The target is an N-acetyltransferase from a Hadesarchaea archaeon.

Target sequence: MRVEKSREGNLQRYECWDTFTVAGFAVVRIDECVQILDINVRREWRGRGVGSGLLAAILDDFGDRRITAEVFEERLPWYERSGFRRVGEKGPLVVVEFSPSLTRKGASGNP

Starting nanobody, numbered sequentially along the chain: DVQLVESGGGLVQPGGSLRLSCAASESIFSYFRYAWYRQGPGEQRELVAVIGYFGDAGYADSVKGRFTISRDNAKNMVYLLMSNLRPEDTAVYYCNRGSDGPWGQGTQVTVSS

Predicted structure:
């Protein structure tokens, strides 16, 4: 499976492709900080690392920036394991934030 | 540009039902998460319901079990079925695509006995 990226204005889309179908996608808005508008995975592809692959692509592109998202509470543990922390609420959603580290740019590709 | 047009509001008695519609005129980037917001008199706008492209939905506690959000991706339509309406549901309802983007005029829902 591969991740394809496209940009339109201040929006960037990531698509994780199976051979013939989109298994999952993400959409981010790029302003003074980066906002993840959605990361979503087709039901039959859940639990196979598609979401984590999409988030990894976002962090590869924007991990030196502050990143926010408004997510369902049941998704909070997944975001926390990925380096986000809860910083607030917005209606039925929790607000999470990824704060960049100065060591991120110096991180090696060690396995 | 994307235009989101809300409709289906009206005056209804407590316990009644309404179905709101949101027509999106966009032809590209259809993966957006869509949401219904509402703003009552003198209140801040609040997120009421949200639905992802694959149909995953969430609701504010105040409307759980009474409201159902749905979408038809082929028609670029988002719906909010409101049941067992209460006076506190009185508000202007807005559709938006998962961001604090431009707001339309909304559709007024008034629940009054």
């Amino acid at each position: 499976m591969r991740v394809e990226k496209s940009r339109e204005g201040n929006l960037q889309r990531y698509e994780c492709w199976d051979t013939f179908t989109v298994a999952g996608f993400a959409v981010v808005r790029i302003d003074e900080c980066v906002q993840i508008l959605d990361i979503n995975v087709r039901r039959e592809w859940r639990g196979r690392g598609v979401g984590s692959g999409l988030l990894a692509a976002i962090l590869d592109d924007f991990g030196d920036r502050r990143i926010t998202a408004e997510v369902f509470e049941e998704r909070l543990p997944w975001y926390e394991r990925s380096g986000f922390r809860r910083v607030g609420e917005k209606g039925p959603l929790v607000v999470v934030e990824f704060s960049p580290s100065l060591t991120r740019k110096g991180a090696s590709g060690n396995p | 540009d994307v235009q989101l047009v809300e409709s289906g509001g009206g005056l209804v008695q407590p316990g009644g039902s309404l179905r709101l519609s949101c027509a999106a005129s966009e032809s590209i980037f259809s993966y957006f998460r869509y949401a219904w917001y509402r703003q009552g008199p003198g209140e801040q706008r609040e997120l009421v319901a949200v639905i992802g492209y694959f149909g995953d939905a969430g609701y504010a506690d105040s409307v759980k079990g009474r409201f159902t959000i749905s979408r038809d991706n082929a028609k670029n339509m988002v719906y909010l079925l409101m049941s067992n309406l209460r006076p506190e549901d009185t508000a202007v309802y807005y559709c938006n695509r998962g961001s604090d983007g431009p707001w339309g005029q909304g559709t007024q829902v008034t629940v009054s006995s």

Every structure and outcome here comes from a model's prediction, and none from an experiment.

The first mutant, D56Y with G58I, seems to hurt predicted binding badly. In the binder's CDR2, D56 had hydrogen-bonded to target N40, while G58 just brushed target F72. With two bulkier side chains there, the model finds no reliable pose, so the starting design remains the reference.

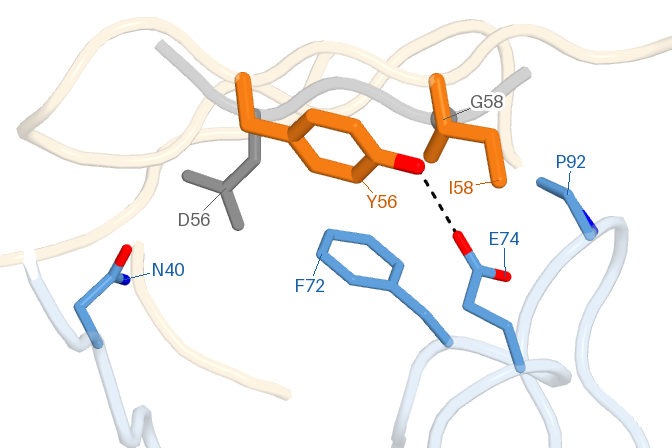
D56Y and G58I near target N40, F72, E74 and P92, with old side chains in gray, new ones in orange and target residues in blue. Only one of the repeated predictions is pictured each time, with dashes for its possible hydrogen bonds; some don't hold up in repeat predictions, and the text doesn't count them.

If we introduce G58P and D100E, we see much looser predicted binding. G58 and CDR3's D100 had only grazed target F72 and R29, respectively, yet the complex becomes uncertain. Proline may restrict a backbone that needs glycine's freedom.

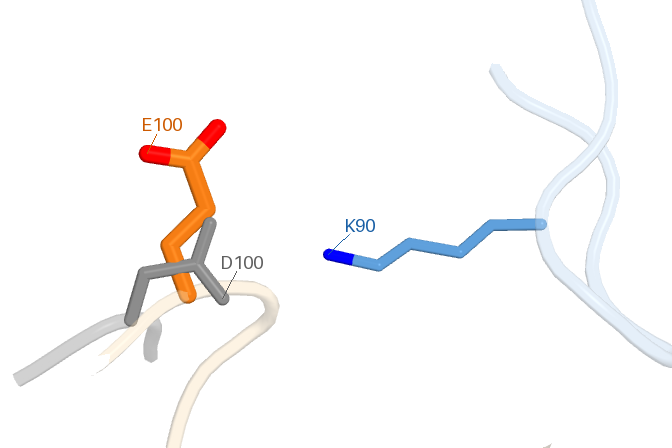
D100E beside target K90.

For Y53L with G58P, the computed consequence is a large loss. Leucine removes the CDR2 ring that rested on target F25, and again no dependable pose emerges. G58P is common to both of these losses, which makes it a suspect without isolating it.

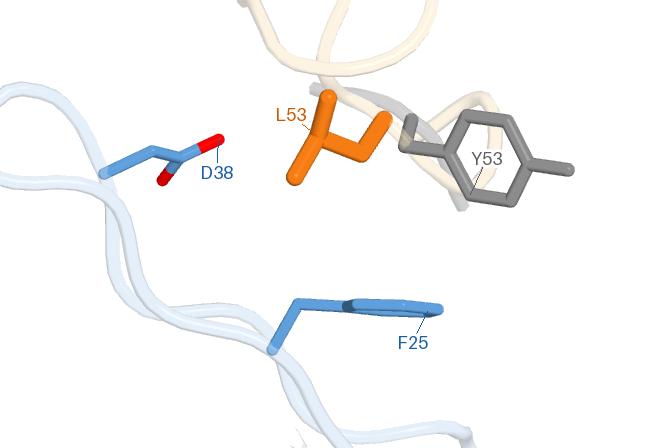
Y53L with target F25 and D38.

Checked in silico, I28T with A57T looks like a wash. In CDR1, threonine gives up I28's faint contact with target E8, while CDR2's position 57 still skims target F72. Neither residue was contributing much contact, and the reference stays.

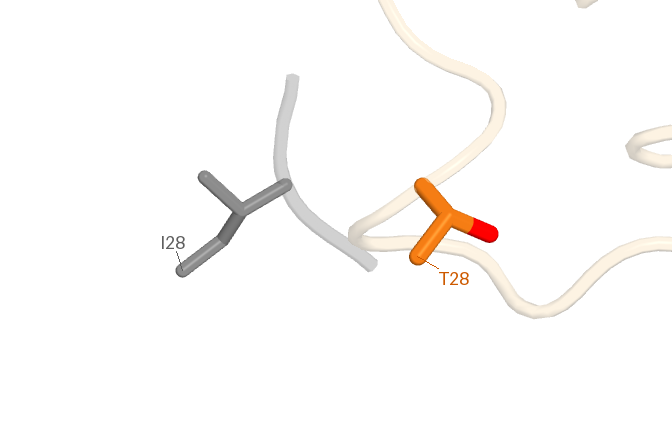
I28T, with the old binder laid onto the new pose and no target residue close enough to draw.

Grafting Y53Q and F54L onto the reference greatly loosens its predicted grip. Both CDR2 rings had packed against target F25, and F54 also lay along target N40, V41 and R42. The mutant cannot be placed with confidence, perhaps because smaller side chains cover that patch poorly.

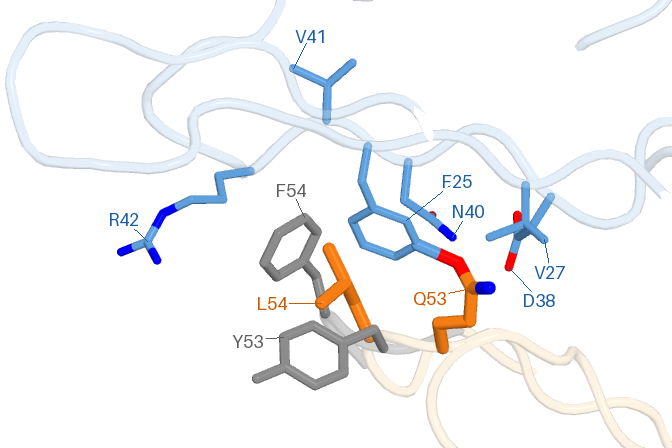
Y53Q and F54L among target F25, N40, V41 and R42.

The Y31F and F32M mutations in CDR1 seem to hurt predicted binding. Y31 had packed on target R13, E15 and F25, with a hydrogen bond to E15, and F32 had covered target L11, V27 and L37. The mutant sheds a hydroxyl and a ring, but its pose is too uncertain to show which matters.

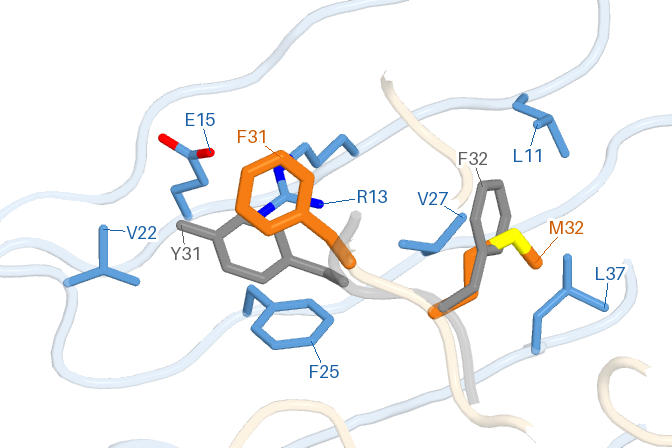
Y31F and F32M near target L11, R13, E15, F25, V27 and L37.

With Y31K and F54Y, we can expect much looser binding. A flexible, charged lysine replaces the ring beside target R13, and a hydroxyl is added to the ring against target F25 and V41. No trustworthy pose results, leaving the cause open.

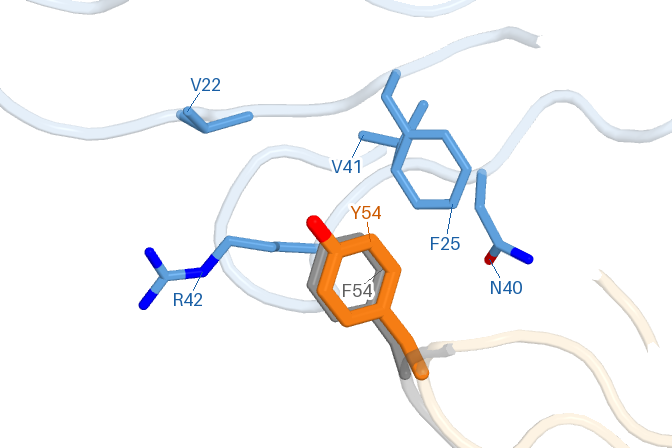
F54Y with target F25, N40, V41 and R42.

Combining A57T with G101E brings a large computed loss. The model no longer settles on a pose, although CDR3's G101 had no steady target contact to lose. Since A57T was tolerated alongside I28T, suspicion falls on the glutamate, possibly through an effect on loop shape.

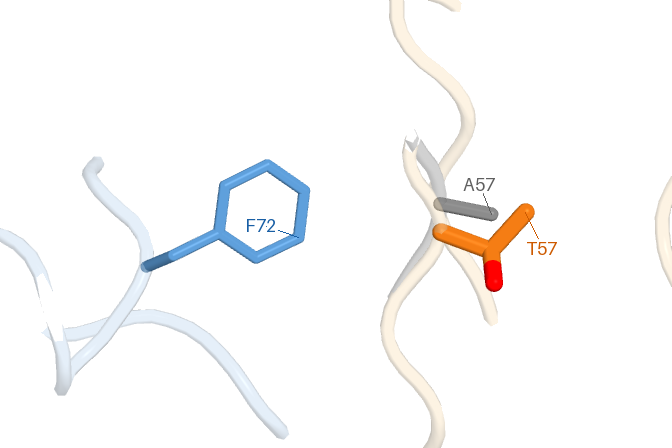
A57T next to target F72.

In silico, Y31Q with G52K looks like a major upgrade. CDR2's G52 had hardly reached target D38 and N40. Lysine now forms a salt bridge with target D38, hydrogen-bonds to the backbone of target I39 and packs on target F72, a good match for a long chain with a positive tip. Q31 keeps contact with target F25 and hydrogen-bonds to target R13 in place of E15. The binder's D56 loses its bond to target N40. The lysine is a plausible driver, though it is not tested alone, and both mutations enter the reference.

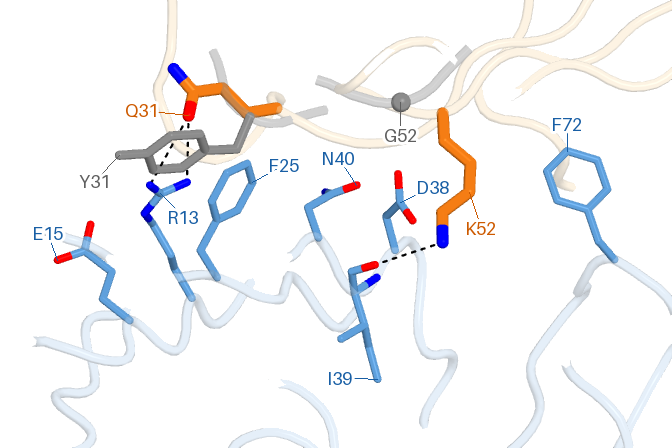
Y31Q and G52K with target R13, E15, F25, D38, I39 and F72.

Adding F54L and Y59W to this reference sharply weakens its modelled grip. L54 still meets target N40, V41 and R42 but no longer reaches F25, and the larger W59 in CDR2 remains at the fringe of target P92. A salt bridge from binder D100 to target K90 also disappears. This fits the idea that position 54 needs its ring to span the patch.

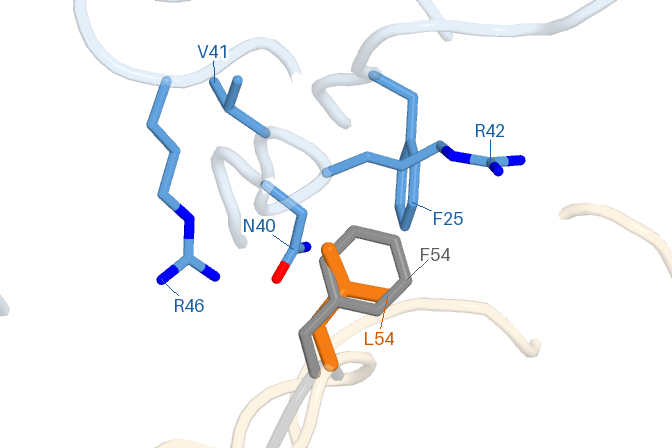
F54L beside target F25, N40, V41 and R42.

The S27G and Y59N pair seems to hurt in the model. Glycine removes CDR1's hydrogen bond from S27 to target E8, while N59 stays marginal at target P92. The binder's F32 also slips off target V27, and its R33 loses backbone-mediated bonds with target L37 and D38, so a more flexible CDR1 may be unsettling nearby contacts.

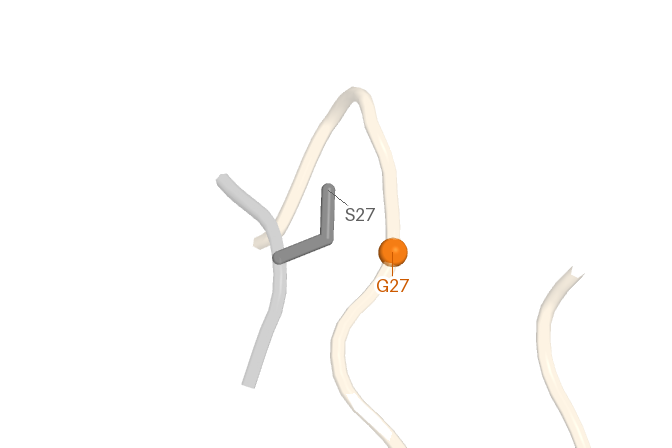
S27G, with the old binder overlaid on the new pose and no target residue near enough to show.

Introduce Y53K and G98L, and predicted binding loosens. K53 still touches target F25, though lysine offers no flat face to that ring, and its backbone hydrogen bond moves from target D38 to N40. In CDR3, L98 gains packing on target L93 but loses glycine's backbone bond to target K90.

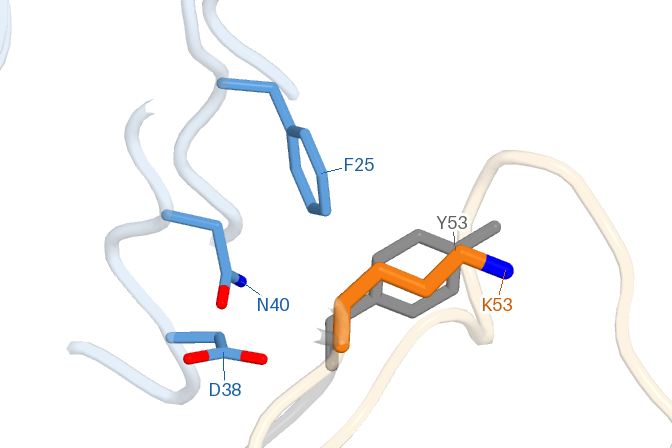
Y53K with target F25, D38 and N40.

For Q31W with Y53F, the computed result is a gain. Where glutamine touched target R13 and F25, tryptophan spreads across E8, L11, R13 and V27 on the target's strands. Its broad ring suits both hydrophobic residues and the long stems of charged ones. F53 keeps its packing on target F25 without the hydroxyl, and binder F32 regains target L11. Several hydrogen bonds go, including binder S27's to target E8, so better packing appears to outweigh them. This mutant becomes the reference.

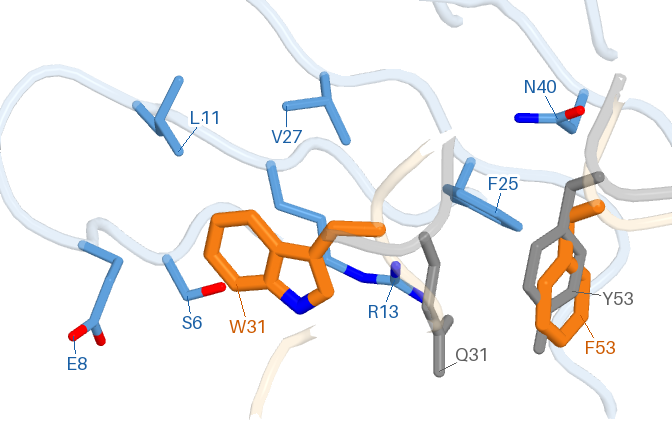
Q31W and Y53F among target E8, L11, R13, F25 and V27.

Checked in silico, W31L with F32Q looks like a severe downgrade. The pose shifts: L31 moves to target L37 and D38, while Q32 leaves target L11 and L37 for F25. The two rings had probably been holding CDR1 in register on the strands.

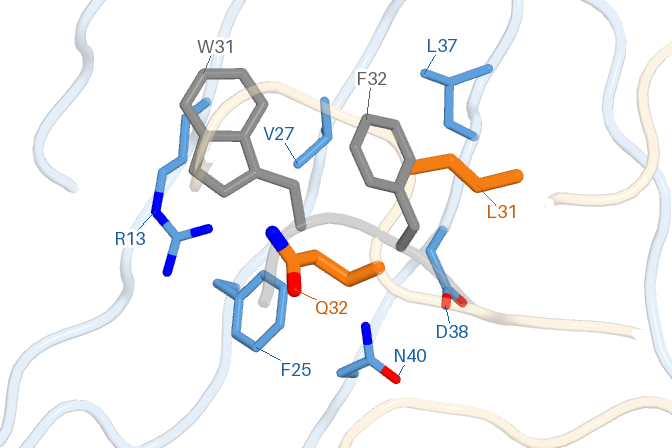
W31L and F32Q near target R13, F25, V27, L37 and D38, with the old binder laid onto the new pose.

Grafting on S30V and F53M loosens the predicted grip. M53 still packs on target F25, and CDR1's V30 brushes that same residue while losing serine's slight touch on target R13. Such small contact changes don't explain the drop.

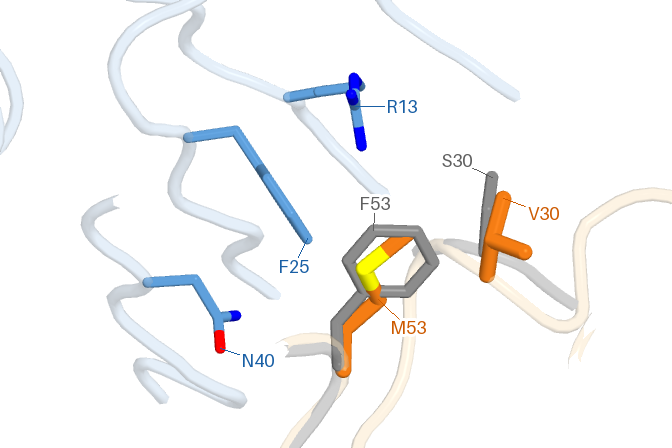
S30V and F53M beside target R13, F25 and N40.

The V50R and F53P mutations seem to hurt predicted binding greatly. CDR2's V50 had nestled against target F72 and L93. Arginine keeps F72 and gains a salt bridge to target E74, but loses L93, and the binder's framework L47 comes off target K90 and L93. P53 still touches target F25 and adds N40. The new charge pair may be poor compensation for disrupted hydrophobic packing and a constrained loop.

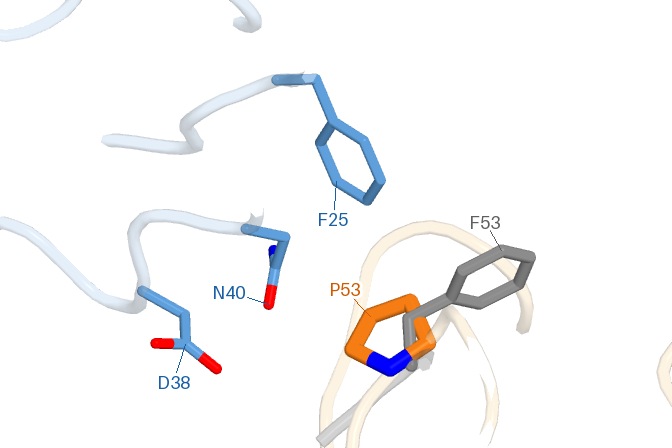
F53P with target F25, D38 and N40.

If we introduce W31Y and D56Q, modelled binding becomes far looser. Tyrosine retains target R13 and V27 but falls short of E8 and L11. D56, which in this reference forms a salt bridge with target R46, becomes a neutral glutamine that merely rests against it. Either loss could contribute.

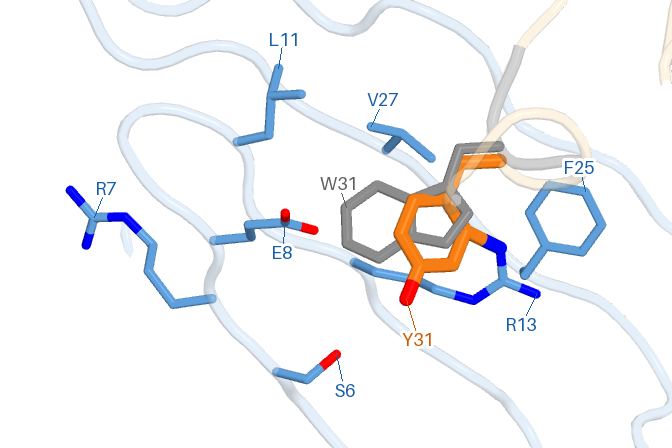
W31Y near target E8, L11, R13 and V27.

For I28L with G58A, the predicted consequence is a gain. I28 had only skirted target E8 and L11, whereas leucine packs against E8. Alanine's methyl turns a glancing approach to target F72 into packing, and the backbone of binder F53 gains a hydrogen bond to target N40. Given the earlier isoleucine and proline mutants, position 58 may have room for only a small addition. Both mutations are kept.

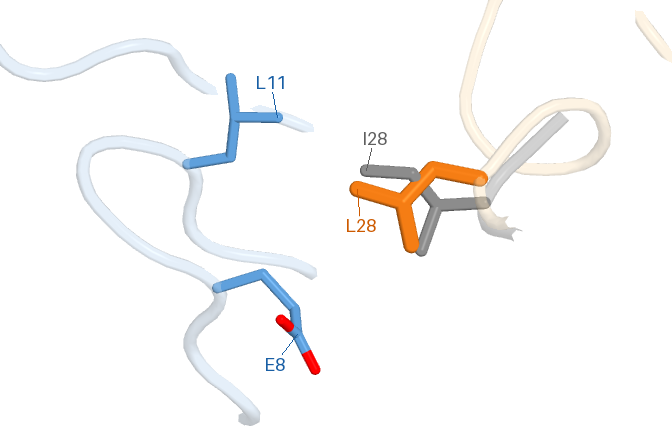
I28L beside target E8 and L11.

This last mutant is the best design overall, with a confidently modelled interface and predicted binding far better than at the start. It carries I28L, Y31W, G52K, Y53F and G58A.

Final sequence: DVQLVESGGGLVQPGGSLRLSCAASESLFSWFRYAWYRQGPGEQRELVAVIKFFGDAAYADSVKGRFTISRDNAKNMVYLLMSNLRPEDTAVYYCNRGSDGPWGQGTQVTVSS

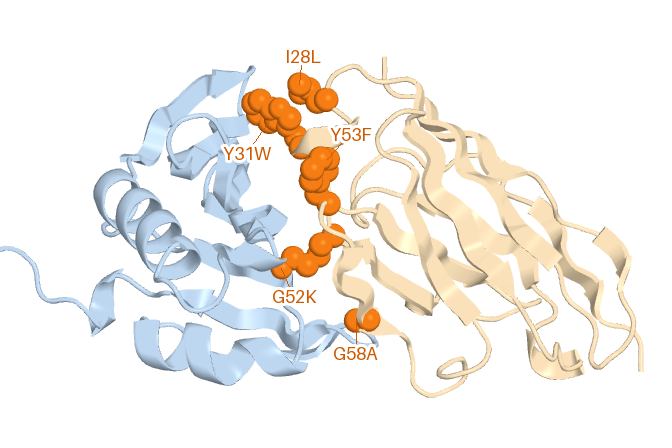
The final complex, with the target in pale blue, the binder in pale orange and side chains that differ from the start as orange spheres.

For this target, the predictions favor broad aromatic coverage of the strands. That means tryptophan at binder position 31 over target E8, L11, R13 and V27, phenylalanine at 32 on target L11 and L37, and phenylalanines at 53 and 54 against target F25. Leucine at 28 extends this packing at target E8. The binder's L47, V50 and a small alanine at 58 cover the hydrophobic patch formed by target F72, P92 and L93.

The predictions also favor complementary charges: binder R33 and K52 at target D38, binder D56 at target R43 and R46, and binder D100 at target R29, with binder S99 hydrogen-bonding to target K90. They disfavor giving up the aromatic rings of the final design, putting proline in CDR2, adding bulk at 58, neutralizing 56, or placing a charge at 50 or 101. Because every mutant changes two residues, these preferences are inferences from pairs.